# A nanobody against a Bacteroidota BFN domain-containing protein

The target was a BFN domain-containing protein from Bacteroidota: MSEKIQLNIIGLTTGHSQKNSYTLILGEVEGDLKLPVVIGSYEAQSIALVIEGLKPQRPLTHDLMFDLIEKYDVVLKEVVIDNLVEGVFYAKLITEREGITFDIDSRTSDAIALALRANCPIYTYKNILDDAGIIYEKEVSEPEAPQHKKESKPKSSKNDLSTLSIEKLNLELEKAIQVEDYDKAALIRDEINKRV

The starting nanobody, numbered sequentially along its chain, was: QVQLQESGGGLVQAGGSLRLSCTYSGQMFVVSSVGWFRQAPGKERETVATIFMMFGGTQYADAVKGRFTISRDNAKDTVYLEMNSLKPEDTAVYYCASRRFSSPTKEFDNWGQGTQVTVSS

Computed backbone of the complex, before any changes:
């Protein structure tokens, strides 16, 4: 099923377990599924600047890219998150020049940064949203633990998830969503998606 | 939904200082900005200061630049408005409000109850 589903930006959060990374939360315009995407700090800043209407003194990379697009009379018509392979999201820029359409491969973060500058829609496909989307329907966060165990200091254990079964990964995903740890939720989802 | 609760209002003499607090709860990842607004009797509500929650950018109304400071303390889930060199014309009800990333109008659409600040001469 390749139904196109429109997304909007729902939120942006920092991850305590991964320095210099951010989680961009995309949501269905007409639904409850959310798509968390881990992005770099420079791309997160680029996105946030546009959302807040802040203009840097000098153009940043995505400003320059958009200037080039416009100077050469290219129209960015839409962006599509069109594939997910081993935890990596792929996007396409759907561009047009002189009546001819070109699809250009892009990281999702770059595609969204350009879409915001162009004020064009952001899409994904239903199968990607079904595979990687997360539902969050609780109106009030449940306390996850009335007594928080003191977590040890973060250690570089980025591959701990690779040792868990799919069943355990799904349990950990549910827990991460319940405590609104979307950075962790995205890591767990990416690990699940690696396993065919 | 995010809930906002203001505190710290009161009576203060001209030249004095107050710190307002806006404590928030709920799904803060949806909030792009928090702002302080004020409304004096018989006047329109006006923006005082805003803060971008992710990267900390701030904006101030001209009337308060250099006197007021907006800041955030993530550990306490609180946004502050530090008000210095207060003047009688700063007398108003002060509101905390939030704006969501997904807001189509980019307007602040979630408001607290307000706290009274009165500056006497």
């Amino acid at each position: 099923m390749s139904e196109k589903i429109q997304l909007n930006i729902i939120g942006l959060t920092t991850g305590h377990s991964q320095k210099n990374s951010y989680t961009l939360i995309l949501g269905e315009v007409e639904g409850d599924l959310k798509l968390p995407v881990v992005i770099g700090s420079y791309e997160a800043q680029s996105i946030a600047l546009v959302i807040e209407g802040l203009k840097p003194q000098r153009p940043l990379t995505h400003d320059l890219m958009f200037d080039l697009i416009e100077k050469y009379d290219v129209v960015l018509k839409e962006v599509v998150i069109d594939n997910l392979v081993e935890g990596v999201f792929y996007a396409k820029l759907i561009t047009e020049r002189e009546g001819i359409t070109f699809d250009i491969d892009s990281r999702t973060s770059d595609a969204i940064a350009l879409a915001l500058r162009a004020n064009c829609p952001i899409y994904t496909y239903k199968n990607i949203l079904d595979d990687a989307g997360i539902i969050y329907e609780k109106e009030v966060s449940e306390p996850e633990a009335p007594q928080h165990k003191k977590e040890s200091k973060p250690k570089s254990s980025k591959n701990d998830l690779s040792t868990l079964s799919i069943e355990k990964l799904n349990l950990e995903l549910e827990k991460a969503i319940q405590v609104e740890d979307y950075d962790k939720a995205a890591l767990i989802r990416d690990e699940i998606n690696k396993r065919v | 939904q995010v809930q906002l609760q203001e505190s710290g209002g009161g009576l203060v003499q001209a030249g004095g200082s107050l710190r307002l607090s806006c404590t928030y709860s709920g799904q803060m990842f949806v909030v792009s900005s928090v702002g302080w607004f004020r409304q004096a009797p018989g006047k329109e509500r006006e923006t005082v200061a805003t803060i971008f929650m992710m990267f900390g950018g701030t904006q101030y109304a001209d009337a308060v630049k250099g006197r007021f400071t907006i800041s955030r303390d993530n550990a306490k889930d609180t946004v502050y408005l530090e008000m210095n060199s207060l003047k009688p014309e700063d007398t108003a009800v002060y509101y905390c409000a939030s704006r969501r990333f997904s807001s189509p109008t980019k307007e602040f659409d979630n408001w607290g109850q307000g706290t009274q600040v009165t500056v006497s001469s």

All structures and binding effects described here were computed rather than measured, and however plausible, they remain predictions.

## The three binding loops

In the first trial, F52A + S102M was predicted to weaken binding. The binder's F52, in CDR2, had rested against target A48 and E52, while S102, in CDR3, only grazed target N8, I9 and I10. The variant could not be placed reliably on the target. Alanine removes the ring and methionine adds bulk, so either a cavity or crowding might have been responsible.

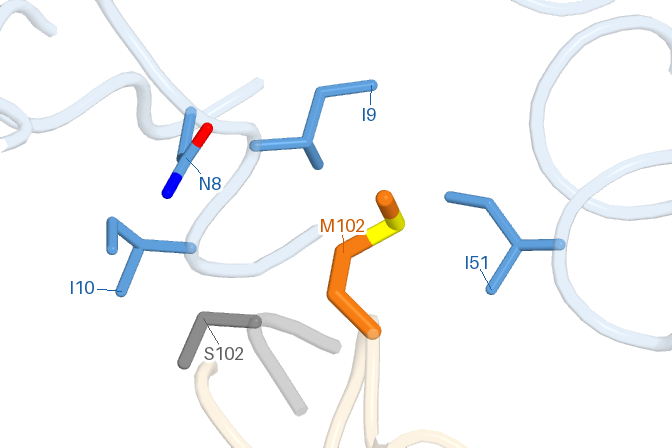
S102M near target N8, I9, I10 and I51, with the old side chain gray, the new one orange and target residues blue. In every panel, a dashed line is a polar contact in that particular model; the text follows the consensus of the predictions, so the two can differ.

F29R + M54I, the second trial, also ranked lower than the starting design. In CDR1, F29 had packed against target I25 and Y182 and formed a backbone hydrogen bond with L12. In CDR2, M54 had lain against target L12, T13 and Y22. No dependable binding mode emerged. A charge may have suited the first, largely nonpolar site poorly, or branched isoleucine may have lacked methionine's reach at the second.

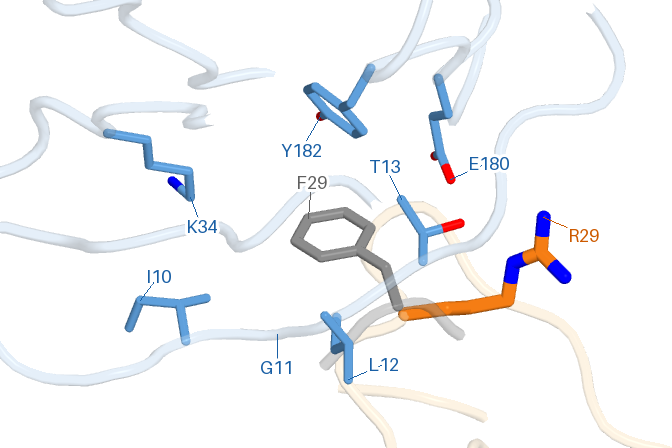
F29R, overlaid on the earlier pose, near target I10, L12, T13 and Y182.

## CDR1 position 28 and CDR2 position 52

The third trial, M28R + F52H, was predicted to bind more tightly and became the best design so far. M28 had made no lasting contact, whereas R28 lay against target E180. H52 kept the contact with target E52 but gave up A48. Both new side chains are plausible partners for acidic residues, though their contributions could not be separated.

The nanobody also sat differently on the target. Its V30 now made the backbone hydrogen bond with target L12, and its F101 lay against target L12, A48 and E52.

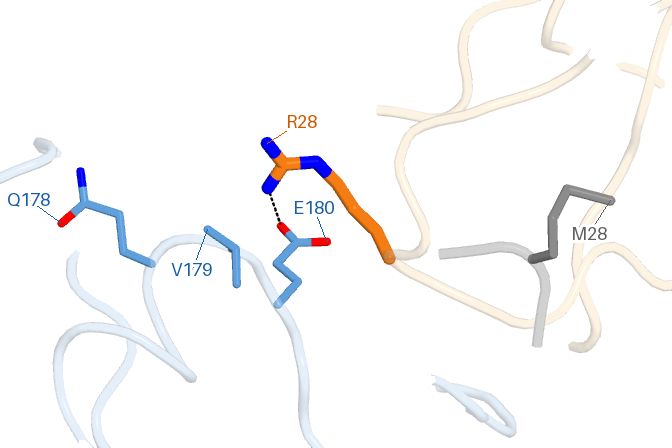
M28R near target Q178, V179 and E180, with the old binder overlaid on the new pose.

R28I + S102G was predicted to be neutral in the fourth trial and was not kept. Isoleucine lost the arginine's contact with target E180, while the backbone of G102 formed a hydrogen bond to target E52 in an altered pose. A loss and a gain may have cancelled, or neither may have mattered much.

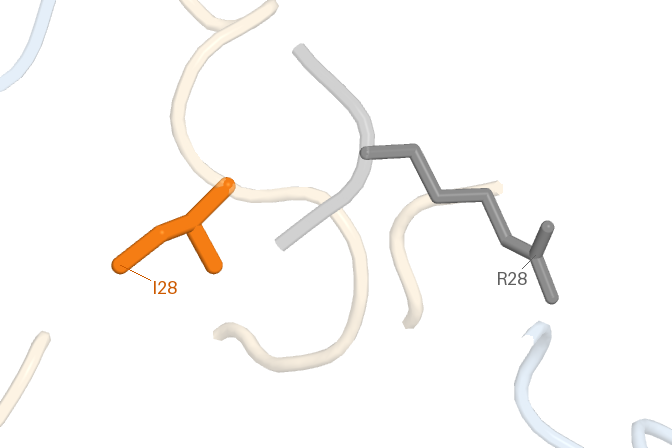
R28I, with the old binder overlaid on the new pose and no target residue close enough to draw.

In the fifth trial, R28K + H52E was expected to hurt. The binder's contacts from R28 to target E180 and from H52 to target E52 gave way to an uncertain pose. Lysine preserved the positive charge, but glutamate brought a negative one to a position facing the target's own glutamate. Repulsion there was the likelier explanation, although it was not tested alone.

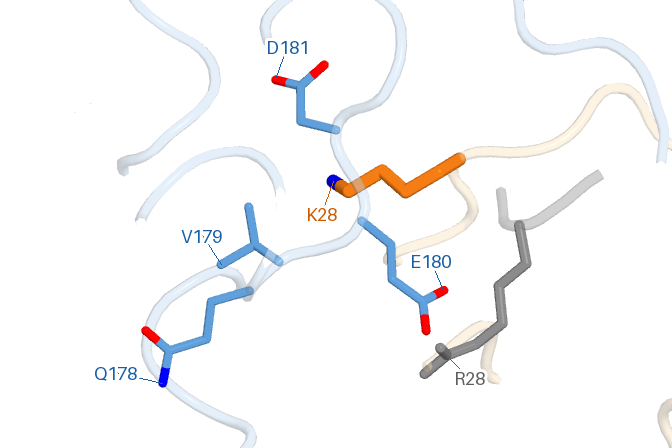
R28K near target Q178, V179, E180 and D181.

The sixth trial, H52F + S102G, ranked lower than the best design so far. H52 had touched target E52, and S102 had brushed target I9, I10 and I51. The variant found no convincing placement. Since G102 had been tolerated in the fourth trial, suspicion fell on phenylalanine, whose ring cannot donate a hydrogen bond to a carboxylate as histidine's can.

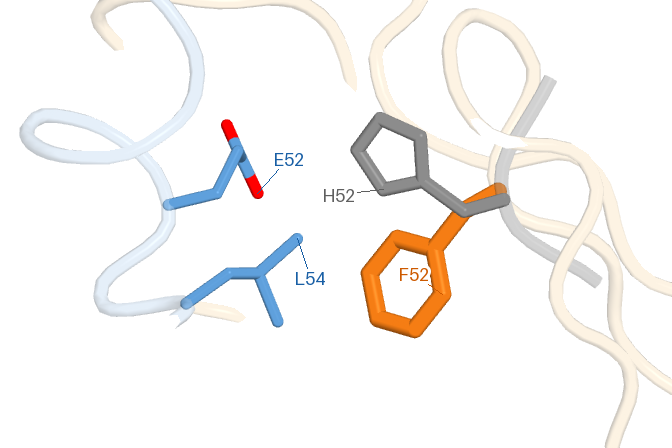
H52F beside target E52 and L54.

## The nonpolar contacts and their neighbors

F29D + F101Y, in the seventh trial, was predicted to be strongly deleterious. F29 had covered target I10, G11, T13, E180 and Y182, and F101 had packed against target L12, A48 and E52. The new complex was too uncertain to interpret. Aspartate would replace a broad nonpolar face with a charge near target E180, and tyrosine's hydroxyl would need both room and a polar partner.

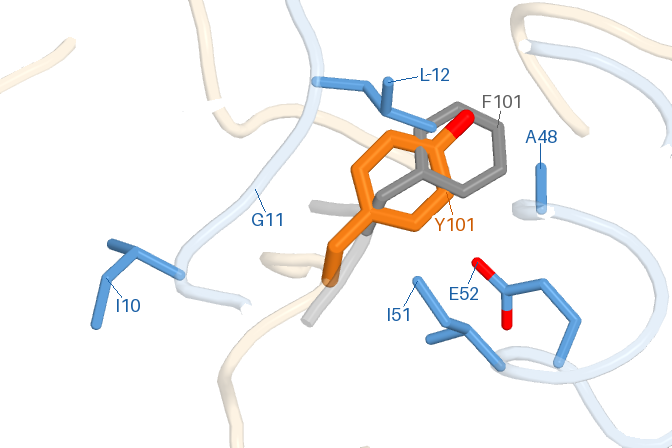
F101Y near target L12, A48, I51 and E52.

Weaker binding was predicted for the eighth trial, F29P + S102Y, which yielded no reliable pose. Proline would remove the ring from the target's I10 and Y182 and constrain the backbone just before the binder's hydrogen-bonding V30. Tyrosine would put a large ring where serine had only skimmed target I9, I10 and I51. Either could have disturbed the fit.

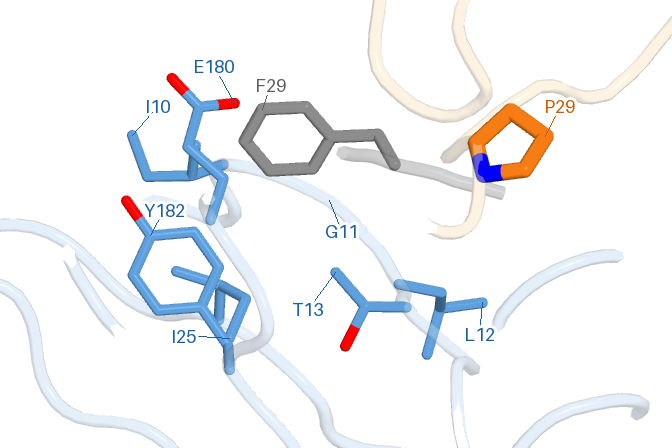
F29P, overlaid on the earlier pose, near target I10, T13, I25 and Y182.

The ninth trial combined R28M + F55Y + F101M and ranked much lower. R28 had met target E180, F101 had lain by target L12 and A48, and F55, in CDR2, had packed against target Q45, A48, L49 and L54. No trustworthy arrangement replaced these contacts. Losing a charge, adding a hydroxyl at a mostly nonpolar patch and exchanging a ring for a flexible chain were all possible costs.

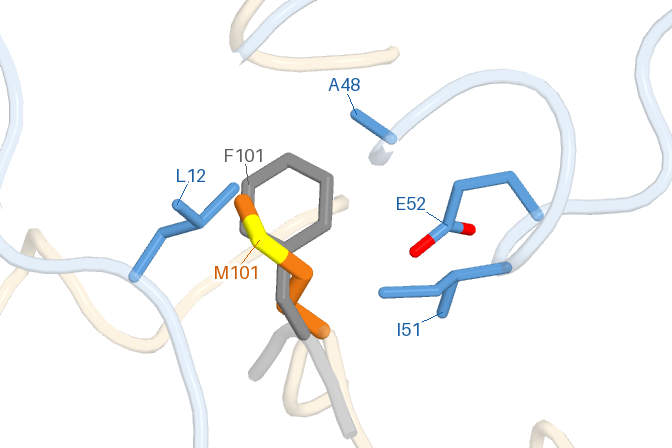
F101M, overlaid on the earlier pose, near target L12, A48, I51 and E52.

F55V + R99H + S102I was expected to hurt considerably in the tenth trial. R99, in CDR3, had formed a salt bridge with target E52, which a shorter, mostly uncharged histidine was unlikely to reproduce. Valine would cover less of target L49 and L54 than F55 had, and isoleucine would enlarge the lightly touching position 102. With the pose unresolved, none could be singled out.

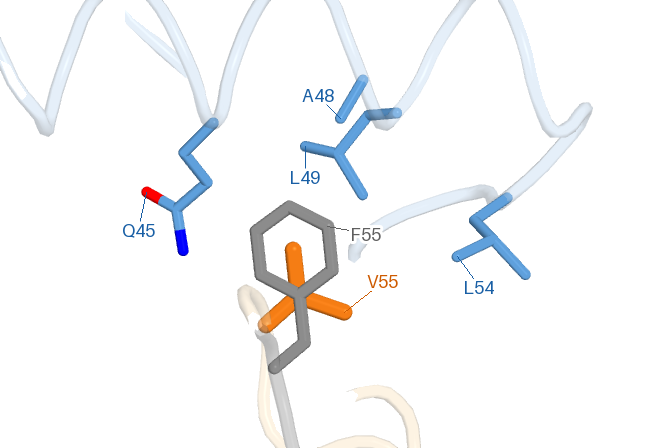
F55V near target Q45, A48, L49 and L54.

In the eleventh trial, S32H + F101V + S102V was predicted to bind far more weakly. S32, in CDR1, had only just reached target E52, and the variant had no well-defined position. Both serines gave way to larger residues, while valine may have been too short to fill the space F101 had occupied by target L12 and A48.

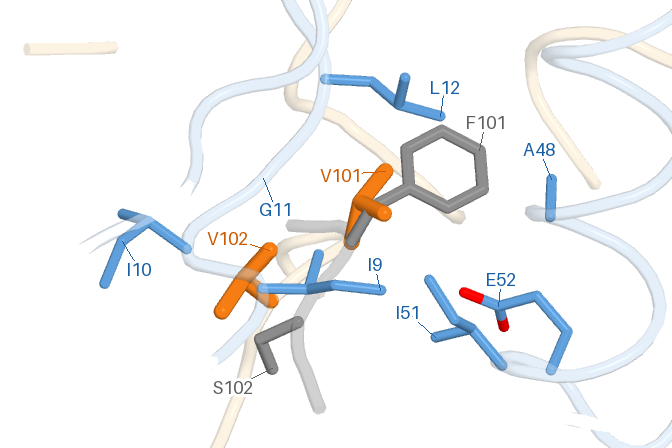
F101V + S102V, overlaid on the earlier pose, near target I10, L12, A48, I51 and E52.

The twelfth trial, V30T + F55V, was predicted to be very harmful and again left the pose in doubt. Besides its backbone bond, V30 had packed against target L12, T13, T14 and Y22. Threonine has a similar shape but would bring a hydroxyl into that contact. Both trials containing F55V had now ranked far lower, suggesting, without isolating the effect, that the target's patch at L49 and L54 favored the larger ring.

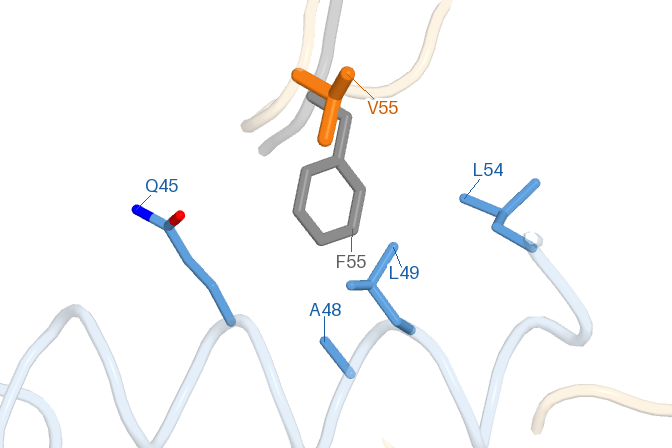
F55V, overlaid on the earlier pose, near target Q45, A48, L49 and L54.

F29V + S102R ranked lower in the thirteenth trial. R102 packed against target I9 and I51 and formed a hydrogen bond to the backbone of I9. V29, however, retained only a glancing touch on target T13 in place of phenylalanine's broad contact. The pose shifted, and the binder's R28 left target E180. The gains in CDR3 apparently did not repay the losses in CDR1.

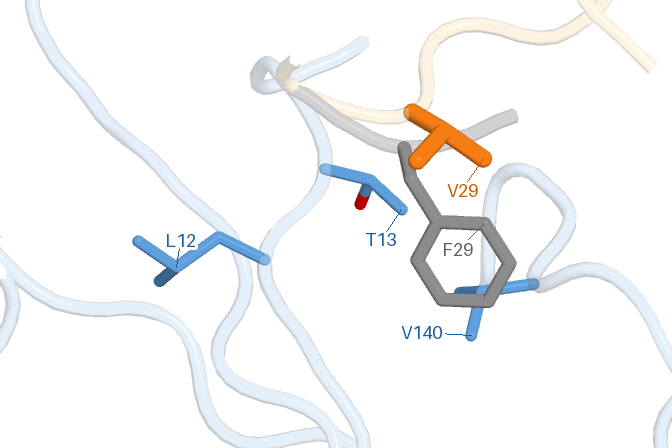
F29V near target L12, T13 and V140, with the old binder overlaid on the new pose.

## The loops around the acidic residues

In the fourteenth trial, R99Y + F101I + S102G was predicted to bind much more tightly and became the best design so far. Y99 gave up the salt bridge and scarcely reached target E52. I101 kept phenylalanine's contacts with target L12, A48 and E52, and G102 lightly touched target I10, I51 and E52.

New hydrogen bonds appeared at unchanged binder positions: H52 to target E52, R100 to the backbone of target I10, and K106 to the backbone of target I51. A compact isoleucine beside a flexible glycine may have let CDR3 settle more closely, but the credit belonged to the combination.

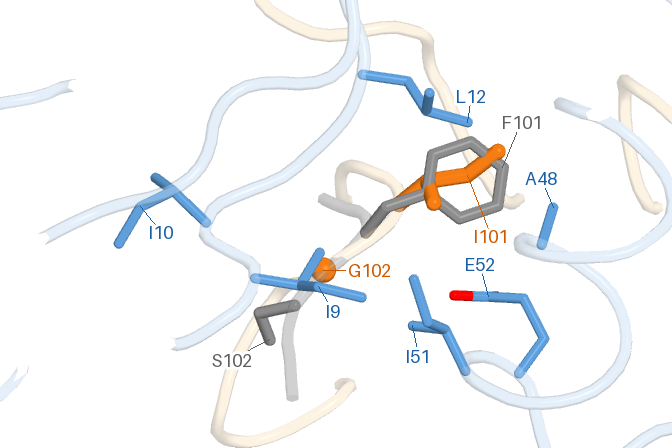
F101I + S102G near target I10, L12, A48, I51 and E52.

R28Y + S32Y, the fifteenth trial, was predicted to be highly deleterious. In the best design so far, R28 had lightly touched target T13, V179 and E180, and S32 had formed a hydrogen bond to target E52. The variant could not be positioned with any certainty. Tyrosine was probably too large to make serine's short-range bond, and the charge at position 28 was lost as well.

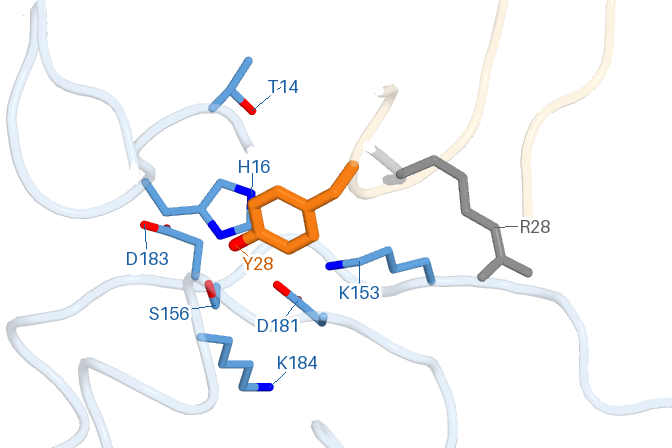
R28Y, overlaid on the earlier pose, near target T14, H16, D181 and D183.

The sixteenth trial, S33N + G57V, was expected to help and was kept. In CDR1, S33 had made no consistent contact, and N33 only brushed target E52. Position 57, in CDR2, had no stable target contact as either glycine or valine, and the binder's K106 stopped packing against target E52. These contacts did not explain the gain.

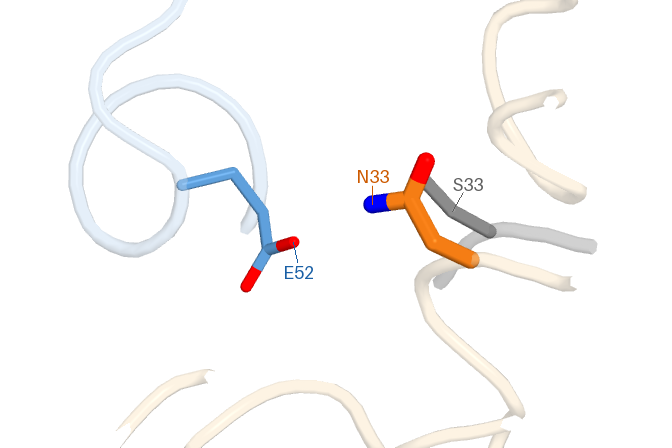
S33N beside target E52.

## What the target wants from a binder

The best design overall carried M28R + S33N + F52H + G57V + R99Y + F101I + S102G. It ranked far higher than the start, and its interface was predicted with confidence.

Its sequence was: QVQLQESGGGLVQAGGSLRLSCTYSGQRFVVSNVGWFRQAPGKERETVATIHMMFGVTQYADAVKGRFTISRDNAKDTVYLEMNSLKPEDTAVYYCASYRIGSPTKEFDNWGQGTQVTVSS

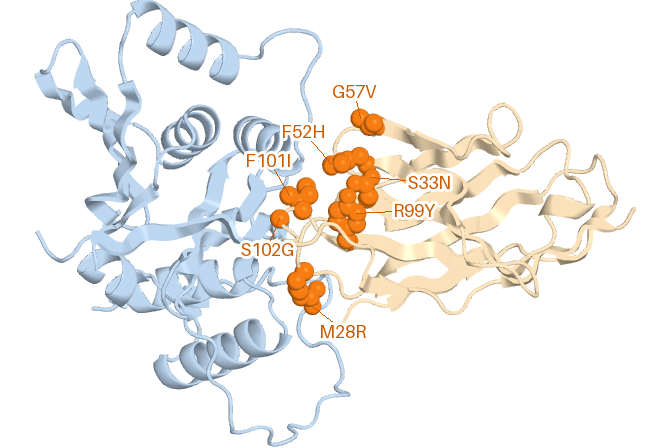
The final complex, with the target pale blue, the binder pale orange and side chains that differ from the start as orange spheres.

The predictions favored nonpolar side chains across the target's strands and the helix bearing A48. On the strands, binder F29 covered target I10, G11, T13 and I25 along with nearby Y182, while V30 packed against L12, T13 and Y22 and bonded to the L12 backbone. Along the helix, binder M54 met target Q45 and A48, and F55 extended to L49 and L54. Binder I101 lay between target L12 and E52.

Around this core, the predictions favored hydrogen-bond donors and positive charge. Binder S32 and H52 bonded to target E52, R100 and K106 reached the target backbone at I10 and I51, and R28 formed a salt bridge with target D181. The salt bridge from position 99 was dispensable when tyrosine came with I101 and G102.

Because substitutions always came in groups, the warnings were inferences. The predictions argued against replacing F29 or F55, making position 30 polar, enlarging position 32, or putting an acid at position 52. Position 102 fared best as glycine or serine. Position 101 called for a particular shape as well as nonpolar character, since isoleucine appeared in the best design while valine, methionine and tyrosine appeared only in much lower-ranked ones.